# A nanobody against ribosomal protein S30

The surface this nanobody covers on 30S ribosomal protein S30 from *Nonlabens* is a set of strands, the loops that join them and a neighboring helix. Hydrophobic side chains lie along the strands, with lysines and arginines scattered around them.

The target sequence: MIHFSYIHVPSNRNLEAFTSKSIQQLNKHSCLDRVDVTFKKIFDLKNRTREVAHIAITCDGHQVHCVIASLNFKKSVGIAVKSLGNKLMANSDQLSA

The starting nanobody: QVQLVETGGGLVQPGGSLRLSCAASGFTFSYHMMGWARQVPGKGLEWVSYIDAGGDTDYQDSVKGRFTISRDNAKSTVYLQMNSLKPEDTAVYYCATQTIDYETLRPRTSWGQGTQVTVSS

Predicted complex (target, then binder):
Amino acid sequence: MIHFSYIHVPSNRNLEAFTSKSIQQLNKHSCLDRVDVTFKKIFDLKNRTREVAHIAITCDGHQVHCVIASLNFKKSVGIAVKSLGNKLMANSDQLSA
Amino acid sequence: QVQLVETGGGLVQPGGSLRLSCAASGFTFSYHMMGWARQVPGKGLEWVSYIDAGGDTDYQDSVKGRFTISRDNAKSTVYLQMNSLKPEDTAVYYCATQTIDYETLRPRTSWGQGTQVTVSS
């Protein structure tokens, strides 16, 4: 269900476990047919490393995604999951209606 | 078509204060880091401060404790509060963002037009 990709960074099982747990928080309100997560490092304006998480969620052929850069991957995942949760709720409109 | 528009520059006496604002459009503001850089006369461009999507901040050593960066995601605006201004703070101040292309994950830096800050008696 969740596919992880790494661009020029080593894979990390603890990061995958954290990310999977964070994404499970979305299950209560949305379908998660497929989730694609990509990790990459970039340089910021001060030429310092920022850790990017790109998360794409597919449900019923519809895809939403978010890309966040921050100090570390776990923080980026947290911000991205929160943003995606908001997007998924907005797309569902009146979930109980 | 990222647009960044700075306001709030001007002439101020040493020890004074200014608040710079940067209104942003053309991208998802809340996803991206925002920052301030300055062009000091006779020197190259130097960064001043930035704030990431999670609210973490950083400052050039020479302004730490005097300058405060903040953002208002609801208004798509980043601010730089500049206190205890010194003549060496005289520069053109630019707002900047680093956006990330979600297909390639490559960063792209975009700049505003700049606003002049002059600290002089």
């Amino acid at each position: 269900m969740i596919h992880f990709s790494y661009i020029h960074v080593p894979s990390n099982r603890n990061l995958e476990a954290f990310t999977s747990k964070s994404i499970q928080q979305l299950n209560k309100h949305s379908c998660l047919d497929r989730v694609d997560v990509t990790f990459k490092k970039i340089f910021d304006l001060k030429n310092r490393t920022r850790e990017v998480a790109h998360i794409a969620i597919t449900c019923d052929g519809h895809q939403v995604h978010c890309v966040i850069a921050s100090l570390n991957f776990k923080k980026s995942v947290g911000i991205a999951v929160k943003s995606l949760g908001n997007k998924l709720m907005a797309n569902s409109d009146q979930l109980s209606a | 078509q990222v647009q960044l528009v700075e306001t709030g520059g001007g002439l101020v006496q040493p020890g004074g204060s200014l608040r710079l604002s940067c209104a942003a459009s053309g991208f998802t503001f809340s996803y991206h880091m925002m920052g301030w850089a300055r062009q000091v006369p006779g020197k190259g461009l130097e960064w001043v401060s930035y704030i990431d999507a999670g609210g973490d901040t950083d400052y050039q050593d020479s302004v730490k404790g005097r300058f405060t960066i903040s953002r208002d995601n609801a208004k798509s605006t980043v601010y730089l509060q500049m206190n205890s201004l010194k003549p060496e703070d005289t520069a053109v101040y630019y707002c900047a963002t680093q956006t990330i292309d979600y297909e390639t994950l490559r960063p792209r830096t975009s700049w505003g037009q700049g606003t002049q800050v002059t600290v002089s008696s």

All structures and binding effects here come from computational prediction, with no laboratory measurement behind them. Residues are numbered sequentially along each chain, without an antibody numbering scheme. Each variant is compared with its parent, the best design up to that point.

## The strands and the helix edge

What does I100K do in the binder's CDR3? It sharply reduces predicted binding. Ile100 rests against the target's Ile42, Val52, Val67 and Ala69, whereas the lysine variant cannot be placed reliably on the target. The likely cost is burying a charge in a hydrophobic patch that offers it no partner.

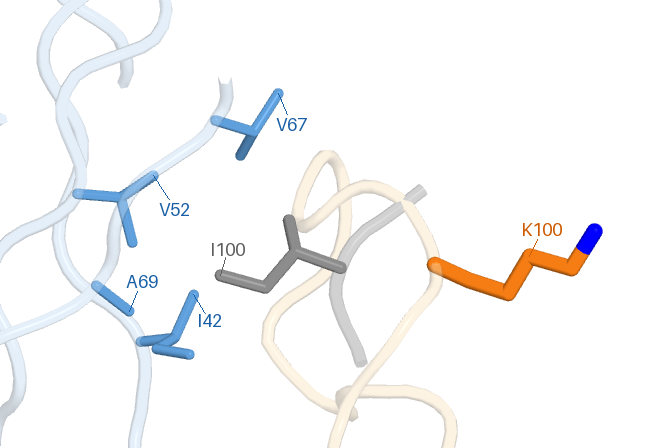
I100K beside the target's Ile42, Val52, Val67 and Ala69, with the old side chain gray, the new one orange and target residues blue. Throughout, dashed lines are the polar contacts of just the one model drawn; the text follows the consensus of the predictions, so the two can differ.

How does G54F fare in CDR2? Predicted binding is essentially unchanged. Gly54 only grazes Lys75 and Ile79 on the target's helix, while phenylalanine lies against both and reaches Ser70. The binder's Leu105 also picks up target Val67, but its Tyr31 loses contact with Cys66 and a hydrogen bond to Lys87, so gains and losses may cancel.

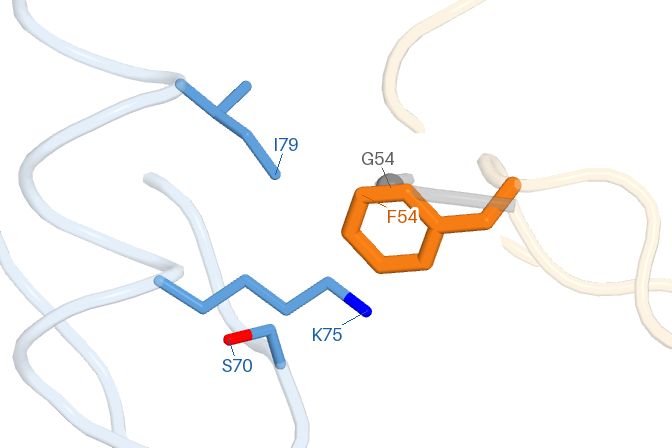
G54F with the target's Ser70, Lys75 and Ile79.

What about L105T in CDR3? Predicted binding drops steeply, and no trustworthy arrangement of the complex emerges. Leu105 sits against the target's Thr38, Lys40 and His54, and its backbone hydrogen-bonds to Lys40. Threonine is shorter and more polar, and probably cannot fill the same space.

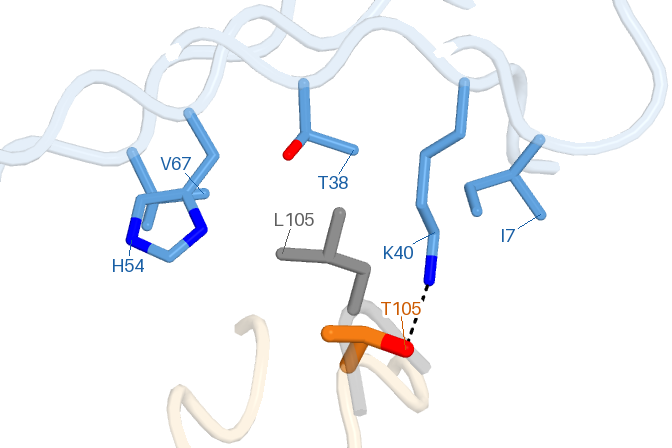
L105T among target residues including Thr38, Lys40 and His54.

Does G54S make a difference? Predicted binding stays about level. Serine touches and hydrogen-bonds to the target's Lys75, which glycine hardly reaches, and the binder's Gln98 gains contact with Leu45. With phenylalanine and serine both neutral, extra side-chain contact at this helix edge seems to be worth little.

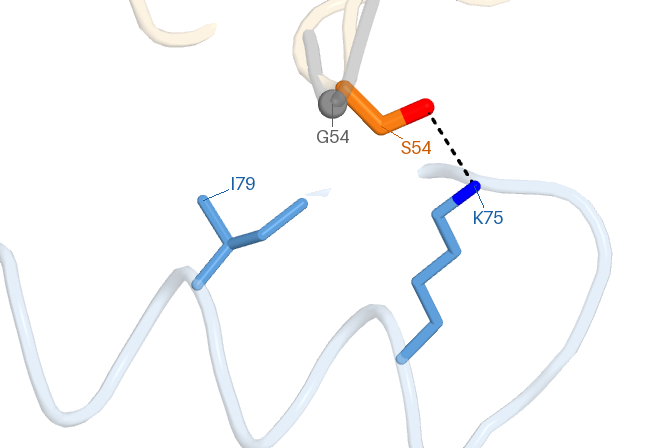
G54S next to the target's Lys75 and Ile79.

## The Leu45 loop and the helix

What happens with A96P, at the base of CDR3? The mutation reduces predicted binding. Proline makes fuller contact with the target's Leu45 than alanine's glancing touch, so the contacts do not explain the loss. Its rigid ring and missing backbone NH may disturb the foot of the binder's loop.

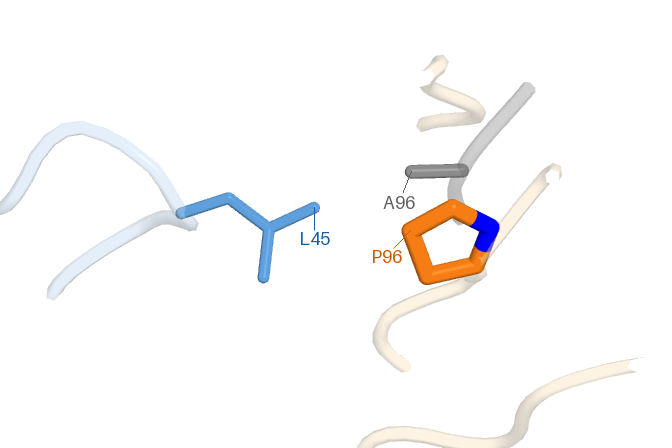
A96P beside the target's Leu45.

How does Y31E play out in CDR1? Predicted binding is improved, and this variant becomes the parent. Tyr31 lies against the target's Cys66 and Ile68 and hydrogen-bonds to Ser83 and Lys87. Glutamate keeps the Cys66 and Ile68 contacts, nestles against Ser83 while retaining that hydrogen bond, and forms a salt bridge with Lys87. The charge pairing is the likeliest source of the gain, though the binder's Leu105 also comes to touch Val67.

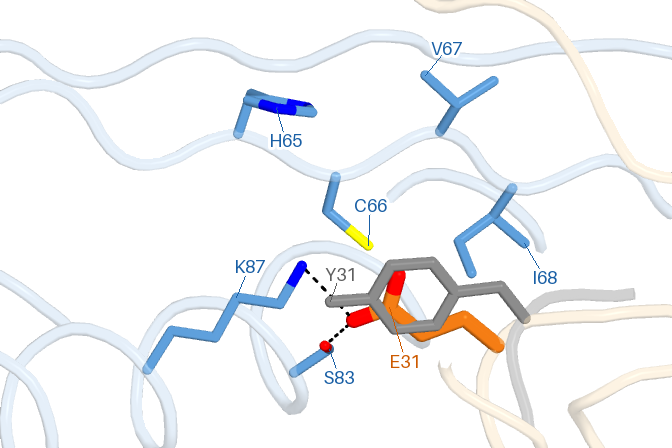
Y31E with target residues including Cys66, Ile68, Ser83 and Lys87.

And Y50L, in CDR2? It improves predicted binding and is carried forward alongside Y31E. In the parent, Tyr50 contacts the target's Asp44, Leu45 and Arg48 and hydrogen-bonds to the backbone of Leu45 and Lys46. Leucine gives up those bonds and simply leans on Leu45 and Lys46, while the binder's Met33 and Gln98 also close onto Leu45. The smaller side chain appears to allow a snugger nonpolar fit around this target loop.

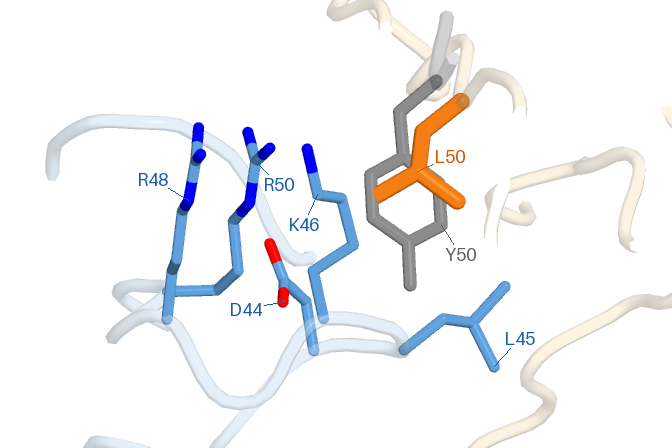
Y50L near the target's Asp44, Leu45, Lys46 and Arg48.

## The strands around His54 and Ile68

What comes of L105F? Predicted binding is reduced. Phenylalanine keeps leucine's contacts with the target's Thr38, Lys40 and His54 and reaches Ile7, but loses Val67 and the backbone hydrogen bond to Lys40. A flat ring may fit here less well than a branched aliphatic chain.

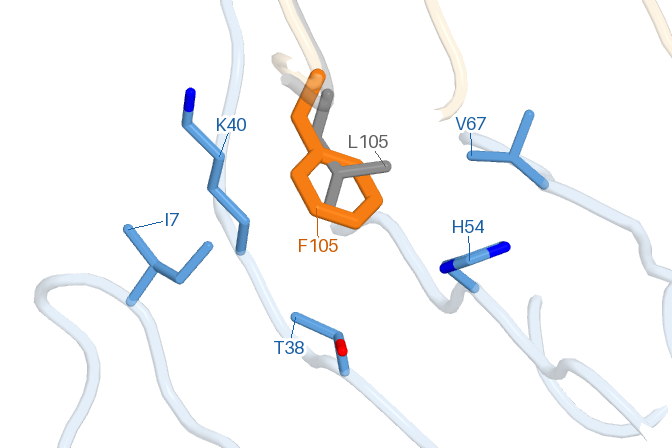
L105F amid the target's Ile7, Thr38, Lys40, His54 and Val67.

How does L105H compare with the parent? It too lowers predicted binding. Histidine touches the target's Ile7, Thr38 and Lys40, preserves the backbone bond to Lys40 and hydrogen-bonds to His54, which the binder's Tyr102 now contacts as well. Like phenylalanine, it lets go of Val67. Keeping the backbone bond is apparently not enough without leucine's nonpolar shape.

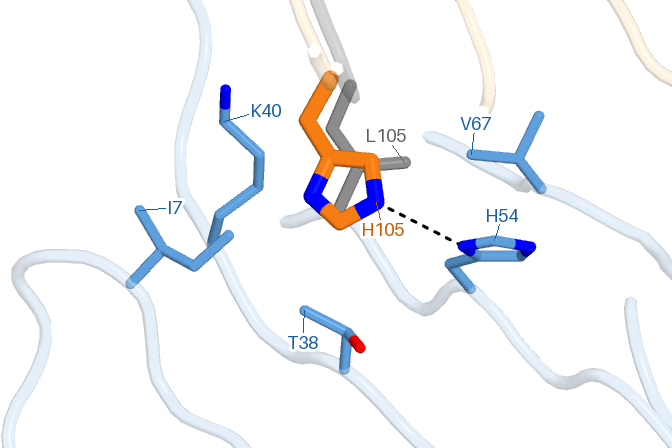
L105H with the target's Ile7, Thr38, Lys40, His54 and Val67.

What is the effect of A53F in CDR2? Predicted binding weakens. Ala53 sits against the target's Ile68, whereas phenylalanine meets Ala69, Ser70 and Ile79 instead. The binder's Glu31 loses both Cys66 and its salt bridge to Lys87, and Met33 parts from Arg50. The added bulk seems to shift the binder at the expense of more useful contacts.

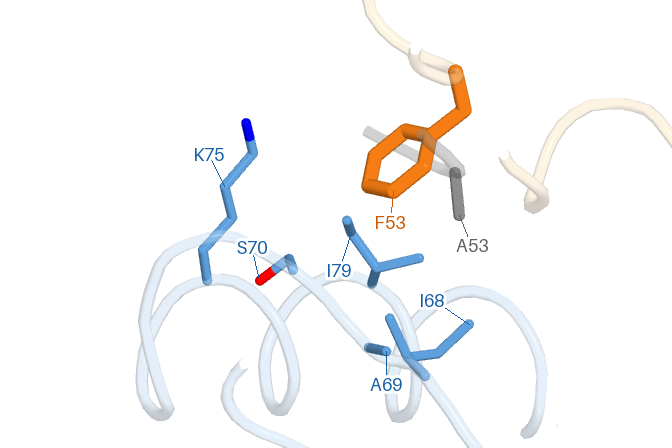
A53F near target residues including Ile68, Ala69, Ser70 and Ile79.

Where does L105W leave the design? Predicted binding is greatly reduced. Tryptophan spreads over the target's Ile7, Thr38, Lys40, Val52 and His54, but gives up Val67 and the backbone bond to Lys40.

The changes reach well beyond this site. The binder's Leu50 and Tyr102 gain contact with Asp44 and His54 respectively, and the Tyr59 backbone bonds to Lys46. Meanwhile Pro107 leaves Ile42, Met33 leaves Leu45, and Trp47 loses its hydrogen bond to the Leu45 backbone. Taken with the threonine, phenylalanine and histidine variants, this suggests a site closely matched to leucine in size and shape.

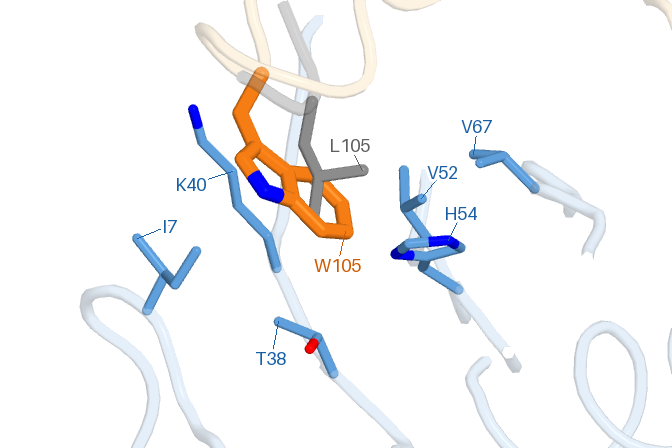
L105W among target residues including Ile7, Lys40, Val52, His54 and Val67.

## The basic patches and nearby loops

What does D58Y change in CDR2? Predicted binding improves, and the mutation joins Y31E/Y50L in the parent. Asp58 forms salt bridges with the target's Lys46 and Arg48, while tyrosine lies against Lys46, whose long hydrocarbon stem can suit an aromatic ring.

The neighboring pairs rearrange. The binder's Asp56 trades its salt bridge with Lys75 for bridges to Arg48 and Arg50, the Gly54 backbone hydrogen-bonds to Lys75, and Met33 loses contact with Arg50. Arg48 thus still has an acidic partner, and the gain may come from this new network as much as from the ring itself.

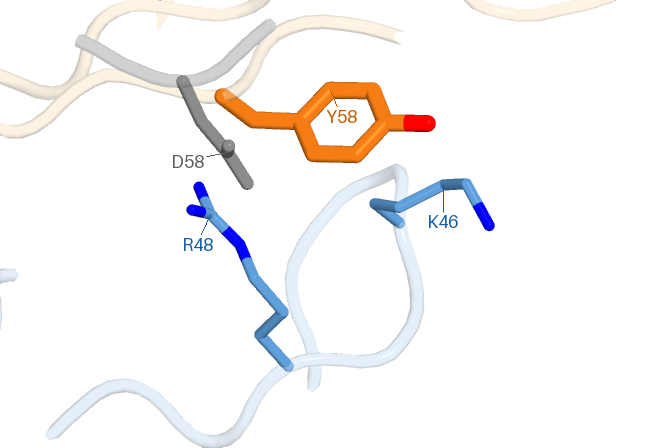
D58Y beside the target's Lys46 and Arg48.

How does E31R turn out? Predicted binding falls sharply, and the model finds no dependable placement for the binder. Glu31 touches the target's Cys66 and Ile68, hydrogen-bonds to Ser83 and pairs with Lys87. Arginine would put a positive charge beside that lysine. Repulsion would fit the order seen here, with glutamate ahead of neutral tyrosine and arginine faring badly.

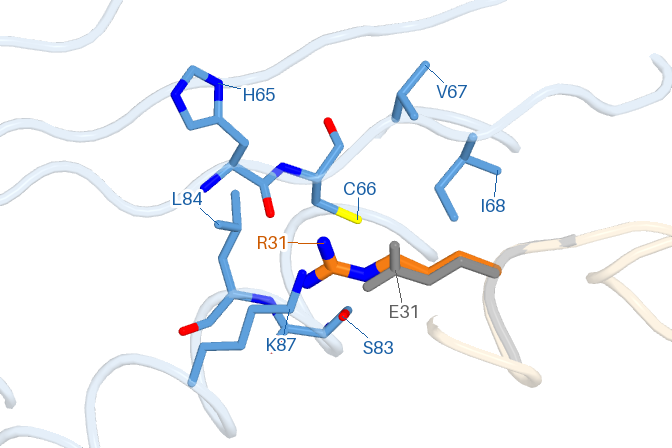
E31R laid onto the earlier design's pose, with target residues including Cys66, Ile68, Ser83 and Lys87.

Does T109P matter, toward the end of CDR3? It leaves predicted binding about the same. Thr109 rests on the target's Leu45, and proline only brushes it. That contact seems dispensable, and proline is tolerated better here than at binder position 96.

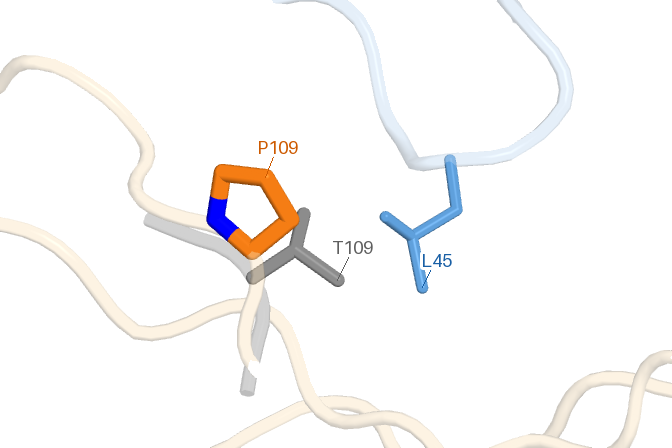
T109P next to the target's Leu45.

What follows from R106E, also in CDR3? There is no appreciable change in predicted binding. Arg106 scarcely meets the target's Lys40, while glutamate forms a salt bridge with it. The pair may be exposed enough that water competes for both charges. The parent keeps its arginine.

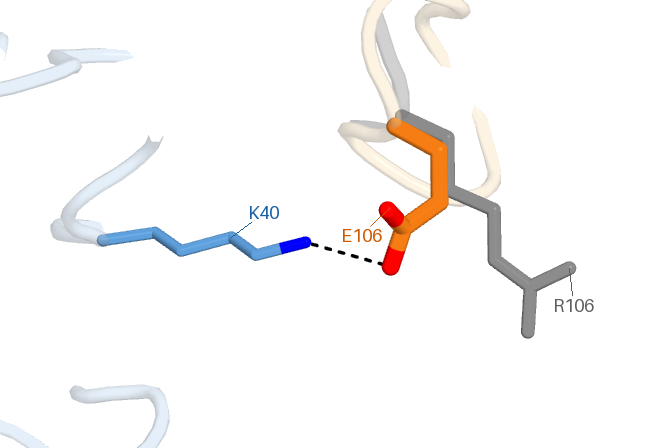
R106E with the target's Lys40.

And what of D52E in CDR2? Predicted binding is much reduced, although aspartate and glutamate both form a salt bridge with the target's Arg50. The binder's Met33 moves from Leu45 to Arg50, Trp47 loses its hydrogen bond to the Leu45 backbone, and the Gly54 backbone loses its bond to Lys75, which pairs with Asp56 again. One extra methylene seems enough to push the surrounding network out of register.

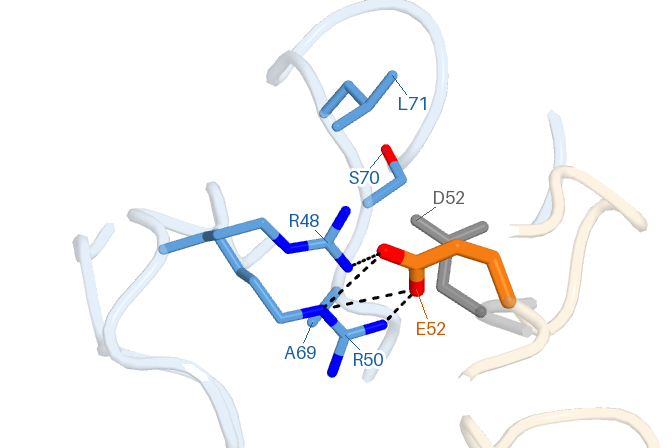
D52E near target residues including Arg48, Arg50 and Leu71.

## The whole interface

The best design carries Y31E/Y50L/D58Y. Its predicted binding is greatly improved over the starting nanobody, and its interface is modelled with confidence.

Its sequence: QVQLVETGGGLVQPGGSLRLSCAASGFTFSEHMMGWARQVPGKGLEWVSLIDAGGDTYYQDSVKGRFTISRDNAKSTVYLQMNSLKPEDTAVYYCATQTIDYETLRPRTSWGQGTQVTVSS

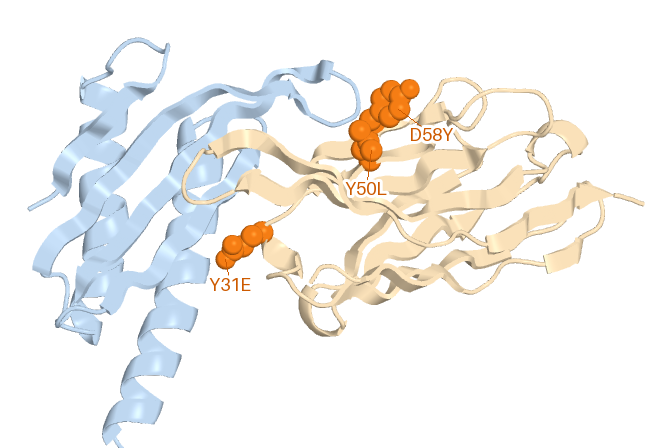
The final complex, with the target pale blue, the binder pale orange and side chains that differ from the start shown as orange spheres.

## What this surface wants

On the strands, the predictions favor aliphatic side chains from CDR3: Ile100 against the target's Ile42, Val52 and Val67, and Leu105 against Thr38, Lys40, His54 and Val67. Lysine at binder position 100 is best avoided, as are threonine and aromatic rings at 105.

Among the target's basic residues, they favor precisely placed acids. Glu31 pairs with Lys87, the short Asp52 with Arg50, and Asp56 with Arg48 and Arg50. Arginine at binder position 31 and the longer glutamate at 52 both carry a heavy predicted cost.

Around the target's Leu45 and Lys46, the predictions prefer close nonpolar contact from Leu50 and Tyr58, with Met33, Trp47 and Gln98 alongside, even where that means giving up polar bonds. They also favor alanine over phenylalanine at binder position 53 and over proline at 96. Positions 54, 106 and 109 accept the mutations tried but gain nothing from them, so on this surface an added contact alone is a poor guide to predicted binding.